# Mutating a minibinder against a Bacteroidales HEPN domain-containing protein

The target is a HEPN domain-containing protein from Bacteroidales.

Target sequence: MSMNAEDIKAVVIYRKEKAYVTLREAEDMIATEHWNLAMQRLYYACFYMASALLISAGIKAHTHNGVIGQLGLNYVSKGHLTKEEGRLYSRLLQNRITGDYNDFFDFESEDVLPLIKPVKNLLAHLDDLIKLD

Starting binder: QKVSWSNLASEAYKIIYEDDSINMEIFMKAFYSLIAEEGDDDYVSKEEKKELLEEALEETDNEKLKEILEEALENV

Computed backbone of the complex, before any changes:
Amino acid sequence: MSMNAEDIKAVVIYRKEKAYVTLREAEDMIATEHWNLAMQRLYYACFYMASALLISAGIKAHTHNGVIGQLGLNYVSKGHLTKEEGRLYSRLLQNRITGDYNDFFDFESEDVLPLIKPVKNLLAHLDDLIKLD
Amino acid sequence: QKVSWSNLASEAYKIIYEDDSINMEIFMKAFYSLIAEEGDDDYVSKEEKKELLEEALEETDNEKLKEILEEALENV
């Protein structure tokens, strides 16, 4: 028994679960009209699922930029994810940076609501790419 | 004098994902090479980093992306 194989599966499953919990947190923030927090939660949901995918594939990425870089290199450029899906991830990452560093920038419902379905679709696609067999 | 490779890559990724004329593989490979750590699958030598950045610089007319690539080349 490889001691890393079972540990890898456990981490992947944990990260997938955390992605969906984080999506539910985003939905809660939407319901209470906390748009900046909702935007942040949408990004982190995608980040956790993308991280789960990379871990499952044995691809190391230690930072936010490492994750988006590896997604670009190994999935978007190779056609496993669409350019539009990569663009969505990139925009979510930039929105997180904007919201974290700019005290005077506030997102509104019109910024957040259109992202919900695309984010759910991206999460489902990333999840489908994860192979634990 | 120390450059933040993470900040340079972040600026570049915004352009790369938004501009359909950008060769994603060339540019993602170049910028990821700057942030990859020793032991990562995509880690490459300093000499190879320079080659990747120079190839990318030749492949774009985007002035902002050129500025980022030139800054990276100067500091790699």

All structures and binding effects here are model predictions, and experiments might show something different.

## Step 1: Positions 17 and 18

We change the binder's tyrosine 17 to glutamate and glutamate 18 to phenylalanine, both in helix 1. Tyr17 lies against the target's Ile68, Val76, Gly86, Arg87 and Ser90 and hydrogen-bonds to the backbone of Ile68 and Gly72. Glu18 forms salt bridges with the target's Arg87 and Arg91.

Relative to the starting design, this pair probably binds far worse. No reliable pose emerges, plausibly because a well-packed ring and a charge partner disappear together.

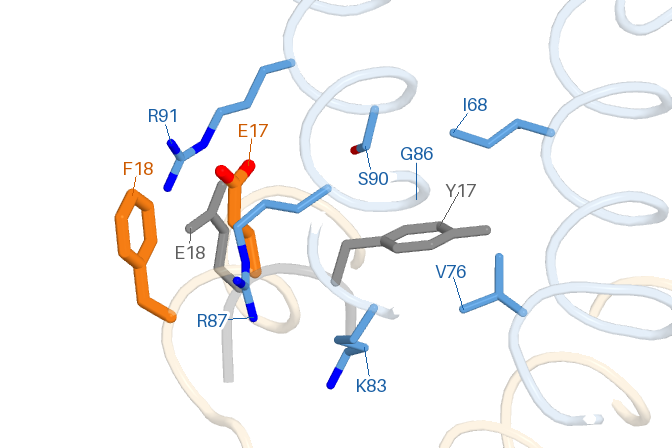
Tyrosine 17 to glutamate and glutamate 18 to phenylalanine, overlaid on the earlier pose near the target's Ile68, Arg87 and Arg91, with old side chains gray, new ones orange and target residues blue. Each close-up shows one of several predicted models, with close polar atoms joined by dashes; the text follows the consensus of the predictions, so the two can differ.

## Step 2: Positions 29 and 32

In helix 2, we change lysine 29 to isoleucine and tyrosine 32 to aspartate. Lys29 grazes the target's Leu73, while Tyr32 covers its Gly66, Gly69 and Gln70 and hydrogen-bonds to Gln70.

The modeled complex suggests that these mutations loosen binding. Ile29 packs against Leu73, and Asp32 keeps the hydrogen bond but not the packing. Tyr17 also loses its bonds to the target backbone. Glycines leave an open surface that a ring probably covers better than a short acid.

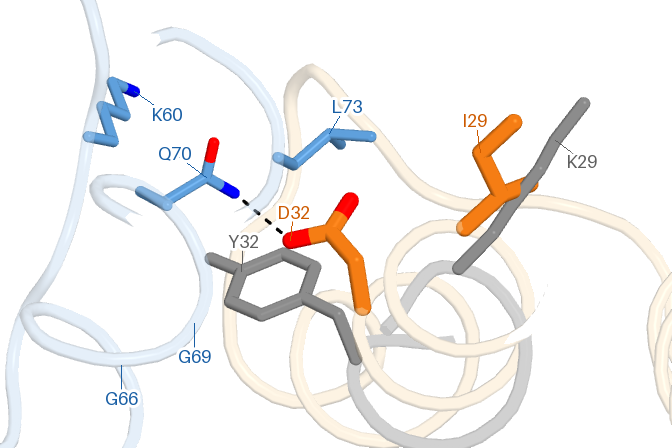
Tyrosine 32 to aspartate and lysine 29 to isoleucine, beside the target's Gly66, Gly69, Gln70 and Leu73.

## Step 3: Positions 18 and 42

We change glutamate 18 to aspartate and aspartate 42 to asparagine. Glu18 pairs with the two target arginines, and Asp42, in a loop, hydrogen-bonds to the target's Gln70.

Under these mutations, predicted affinity moves downward. Both new residues only brush the target, and Tyr17 again loses its bonds to the target backbone, although the binder's Asp41 gains one to Lys60. The lost polar contacts may explain the drop, but I cannot assign it to either mutation.

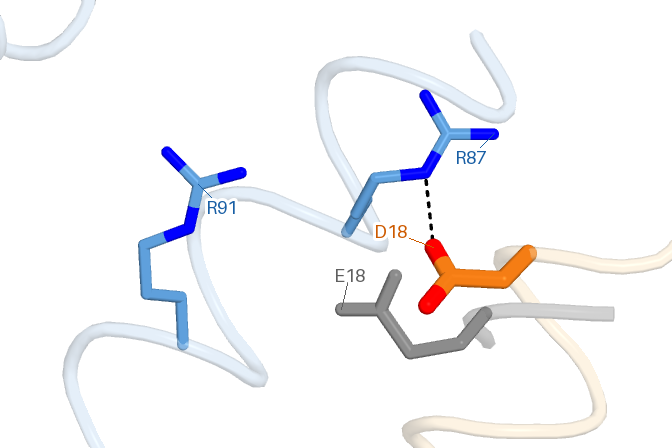
Glutamate 18 to aspartate, beside the target's Arg87 and Arg91.

## Step 4: Positions 14, 17, 24 and 28

We change lysine 14 to arginine, tyrosine 17 to aspartate, methionine 24 to leucine and methionine 28 to tryptophan. Near Tyr17's site on the target, Lys14 touches Gln94, Met24 touches Val76, Ser77 and Lys83, and Met28 lies over Gly69, Gly72 and Leu73.

I'd call this set a heavy loser for predicted binding. The binder has no dependable placement. Losing Tyr17 is one suspect, and tryptophan may also crowd the target helix.

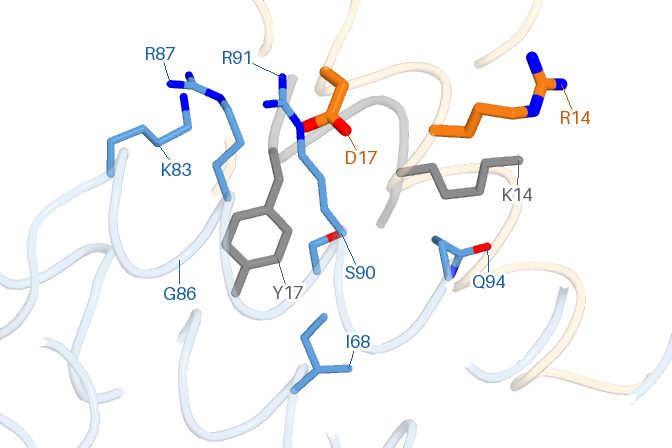
Tyrosine 17 to aspartate and lysine 14 to arginine, overlaid on the earlier pose near the target's Ile68, Arg87 and Gln94.

## Step 5: Positions 6, 13, 18 and 35

We change serine 6 to leucine, tyrosine 13 to glutamine, glutamate 18 to aspartate and isoleucine 35 to tyrosine. On the target, Ser6 hydrogen-bonds to Asn65, Ile35 rests on that same residue, Tyr13 covers Ile68 and Gly69, and Glu18 holds the arginines.

Against the working design, still the original, this variant probably binds much worse. Its pose is uncertain. Three mutations fall around Asn65 and Ile68, so disruption of that patch is a reasonable guess.

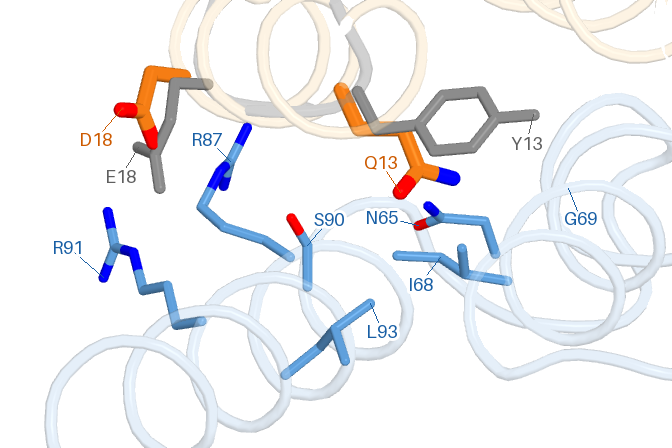
Tyrosine 13 to glutamine and glutamate 18 to aspartate, overlaid on the earlier pose near the target's Ile68, Gly69, Arg87 and Arg91.

## Step 6: Positions 17, 25, 29 and 35

We change tyrosine 17 to threonine, glutamate 25 to tryptophan, lysine 29 to isoleucine and isoleucine 35 to serine. Tyr17 and Ile35 pack against the target, whereas Glu25 and Lys29 only skim it around Leu73.

The model suggests a sharp loosening of binding and offers no trustworthy complex. Threonine and serine are probably too small to replace the lost packing.

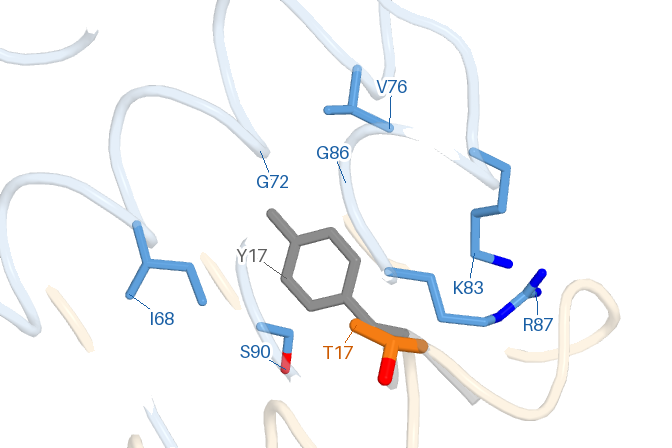
Tyrosine 17 to threonine, overlaid on the earlier pose among the target's Ile68, Gly72, Gly86 and Arg87.

## Step 7: Positions 13, 20, 32 and 37

We change tyrosine 13 to valine, aspartate 20 to serine, tyrosine 32 to glutamate and glutamate 37 to leucine. Both tyrosines cover the target's Gly69, Asp20 bridges to its Lys83 and Arg87, and Glu37 hardly reaches its His62.

Predicted affinity falls steeply, and no convincing pose remains. Removing two rings and two salt bridges likely strips away too much at once.

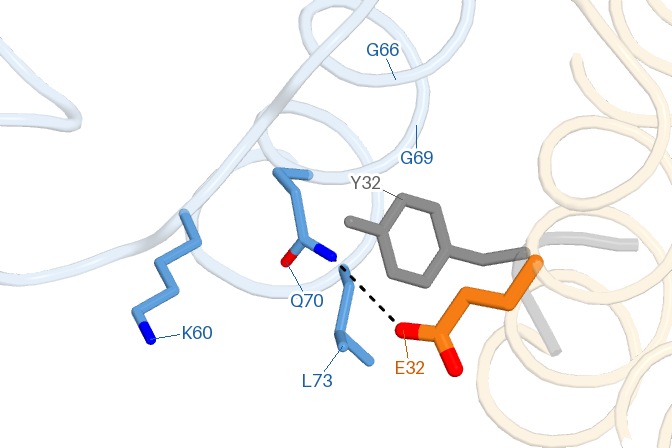
Tyrosine 32 to glutamate, near the target's Gly66, Gly69 and Gln70.

## Step 8: Positions 17 and 37

We change tyrosine 17 to glycine and glutamate 37 to isoleucine. Tyr17 spans the target's Ile68 and Arg87, while Glu37 makes only glancing contact with its His62.

I'd call this pair a clear loser by a wide predicted margin. The model cannot settle on a pose. Since Glu37 touches so little, I suspect the glycine, which removes the ring and tends to destabilize helices.

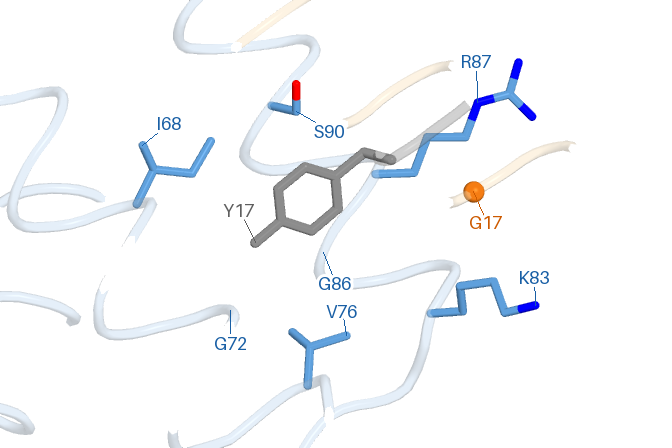
Tyrosine 17 to glycine, among the target's Ile68, Gly72, Gly86 and Arg87.

## Step 9: Positions 18 and 39

We change glutamate 18 to arginine and glycine 39 to proline. Glu18 pairs with the target's Arg87 and Arg91, and Gly39 sits in a loop without lasting target contact.

Relative to the working design, the variant probably binds far worse. It has no credible pose. Arg18 would face two like charges, though proline could also distort the loop.

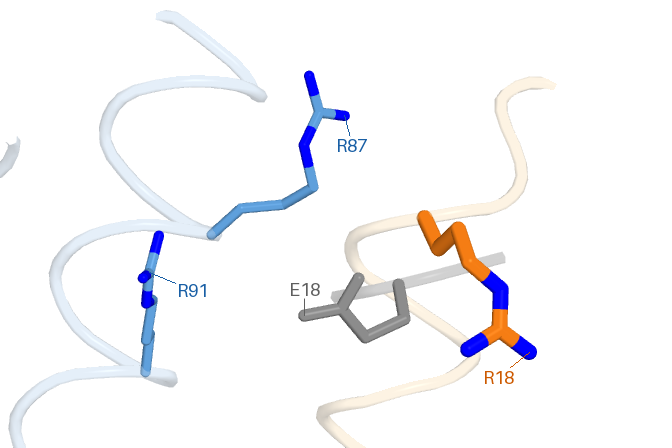
Glutamate 18 to arginine, beside the target's Arg87 and Arg91.

## Step 10: Positions 10 and 24

We change serine 10 to glutamate and methionine 24 to phenylalanine. Ser10 hydrogen-bonds to the target's Gln94, and Met24 rests on its Val76, Ser77 and Lys83.

The modeled complex suggests that this pair tightens binding, and it becomes the working design. Glu10 trades the hydrogen bond for packing on Ile97, while Phe24 keeps the methionine's partners and adds Gly72. The binder's Glu25 and Lys29 settle onto Ser77 and Leu73, though Tyr17 leaves Val76. Broader packing seems the likely reason, with the credit undivided.

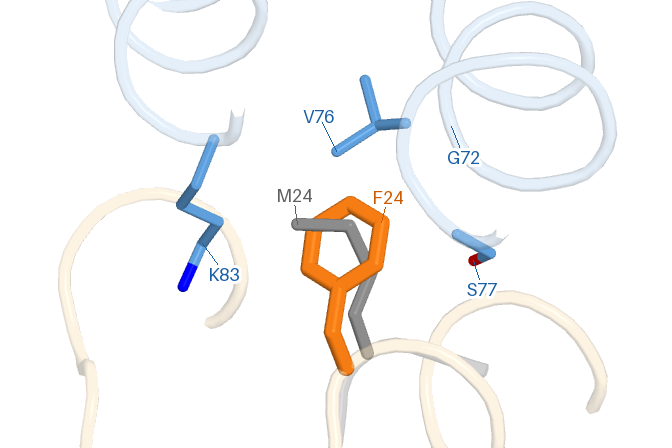
Methionine 24 to phenylalanine, against the target's Gly72, Val76, Ser77 and Lys83.

## Step 11: Positions 13, 18, 25 and 37

We change tyrosine 13 to phenylalanine, glutamate 18 to aspartate, glutamate 25 to histidine and glutamate 37 to asparagine. On the target, Tyr13 now covers Asn65, Ile68 and Gly69, Glu18 holds both arginines, Glu25 touches Ser77, and Glu37 grazes His62.

Predicted affinity moves upward, and all four mutations carry forward. Phe13 preserves the packing, so the hydroxyl appears dispensable. His25 hydrogen-bonds to Ser77, and both Asn37 and the binder's Asp40 bond to His62, which may account for the gain. Asp18 keeps a salt bridge to Arg87, unlike in step 3, so its effect seems to depend on context.

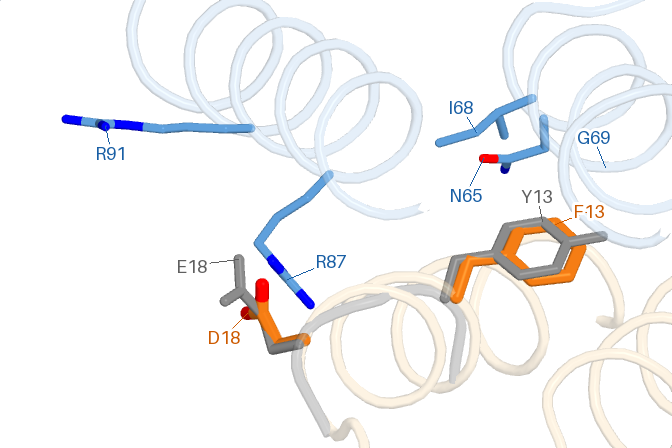
Tyrosine 13 to phenylalanine and glutamate 18 to aspartate, near the target's Asn65, Ile68, Gly69, Arg87 and Arg91.

## Step 12: Positions 22 and 25

We change isoleucine 22 to phenylalanine and histidine 25 to glutamate. Ile22, in a loop, has no persistent target contact, and His25 hydrogen-bonds to the target's Ser77.

I'd call this pair a loser for predicted binding. Phe22 finds no partner, and Glu25 touches Ser77 without the bond. Elsewhere the binder gains some packing but loses hydrogen bonds from Ser6 and Asp40. These mixed shifts do not identify a cause.

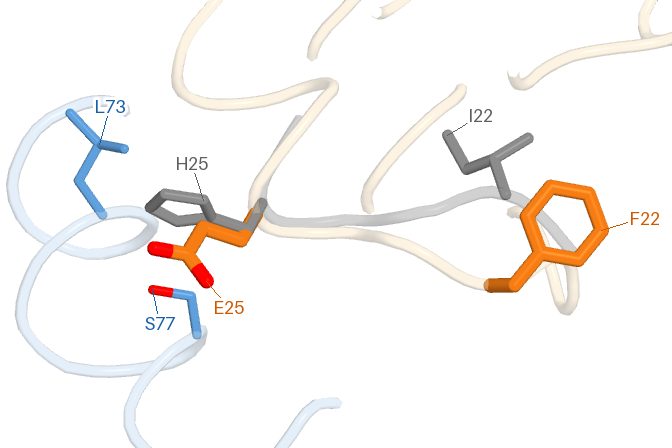
Histidine 25 to glutamate and isoleucine 22 to phenylalanine, with the target's Leu73 and Ser77.

## Step 13: Positions 24 and 32

We change phenylalanine 24 to serine and tyrosine 32 to glutamate. Phe24 covers the target around Gly72 and Val76, and Tyr32 extends from its Gly66 to Leu73.

Compared with the working design, this probably binds much worse. No firm pose survives, presumably because helix 2 loses both of these broad packing surfaces.

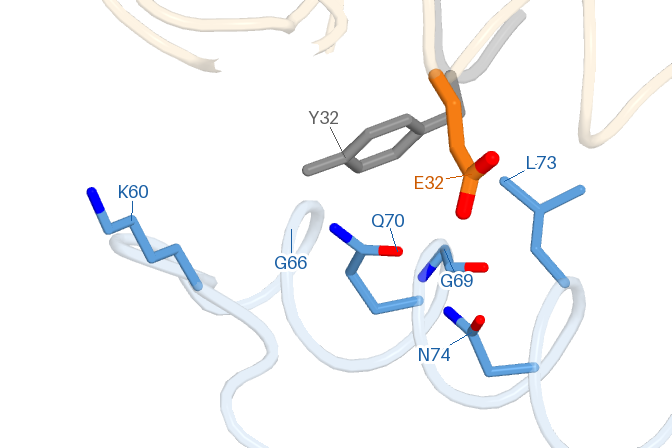
Tyrosine 32 to glutamate, overlaid on the earlier pose near the target's Gly69, Gln70 and Leu73.

## Step 14: Positions 6 and 32

We change serine 6 to lysine and tyrosine 32 to proline. Ser6 hydrogen-bonds to the target's Asn65, and Tyr32 both packs and bonds at its Gln70.

The modeling suggests far looser binding and leaves the pose unresolved. Proline removes the aromatic contact and may break helix 2, so we learn little about Lys6.

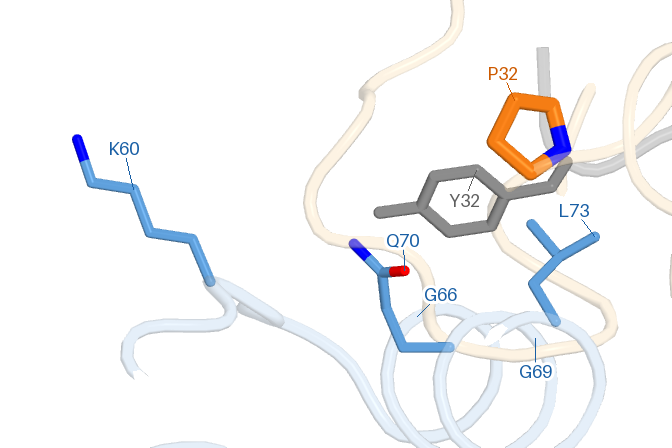
Tyrosine 32 to proline, overlaid on the earlier pose near the target's Gly66, Gly69 and Gln70.

## Step 15: Positions 6 and 25

We change serine 6 to glutamate and histidine 25 to glutamate. Ser6 bonds to the target's Asn65 through side chain and backbone, and His25 bonds to its Ser77.

Predicted affinity rises, making this the working design. Glu6 retains the side-chain bond, Glu25 simply packs on Ser77, and the binder's Lys29 gains contact with Leu73. The contacts do not explain the gain well. Glu25 also appeared in step 12, so the difference likely lies in adding Glu6, keeping Ile22, or both.

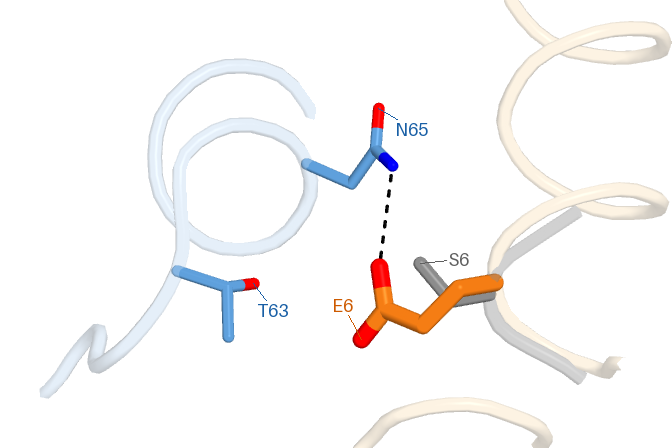
Serine 6 to glutamate, beside the target's Thr63 and Asn65.

## Step 16: Positions 16 and 28

We change isoleucine 16 to valine and methionine 28 to aspartate. Ile16 hydrogen-bonds through its backbone to the target's Lys83, and Met28 packs on its Gly69 and Leu73.

I'd call this pair a major loser for predicted binding. No reliable complex forms in the model. Valine could keep a backbone bond, so the likelier problem is a charge placed against a nonpolar surface.

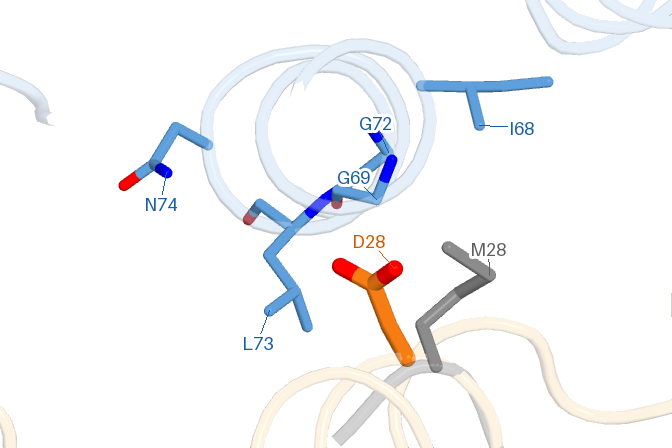
Methionine 28 to aspartate, overlaid on the earlier pose near the target's Gly69, Gly72 and Leu73.

## What this target wants

The best design comes from step 15. It has a confidently modeled interface and is predicted to bind far better than the start.

Final binder: QKVSWENLAEEAFKIIYDDDSINFEIFMKAFYSLIANEGDDDYVSKEEKKELLEEALEETDNEKLKEILEEALENV

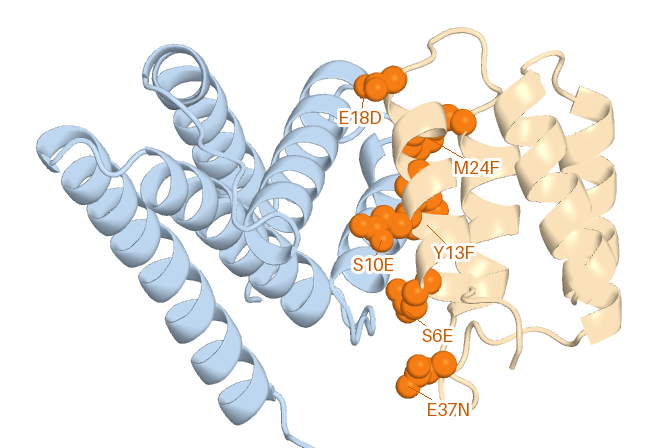
The final complex, with the target pale blue, the binder pale orange and side chains that differ from the start as orange spheres.

The predictions favor large, mostly aromatic side chains over the target helix bearing Gly69 and Gly72: the binder's Phe13, Tyr17, Phe24, Met28 and Tyr32. Tyr17 and Tyr32 add hydrogen bonds, and every variant replacing either fared worse, though always alongside other mutations.

Around that core, they favor acids at binder positions 18 and 20, facing the target's Arg87, Arg91 and Lys83. Polar residues suit the edges, with Glu6 at the target's Asn65, Asn37 and Asp40 at its His62, and Asp42 at its Gln70. The binder's Glu10 and Ile35 add packing around Asn65.

They argue against small or charged replacements in the core, a positive charge at position 18, and glycine or proline at the helical contact positions.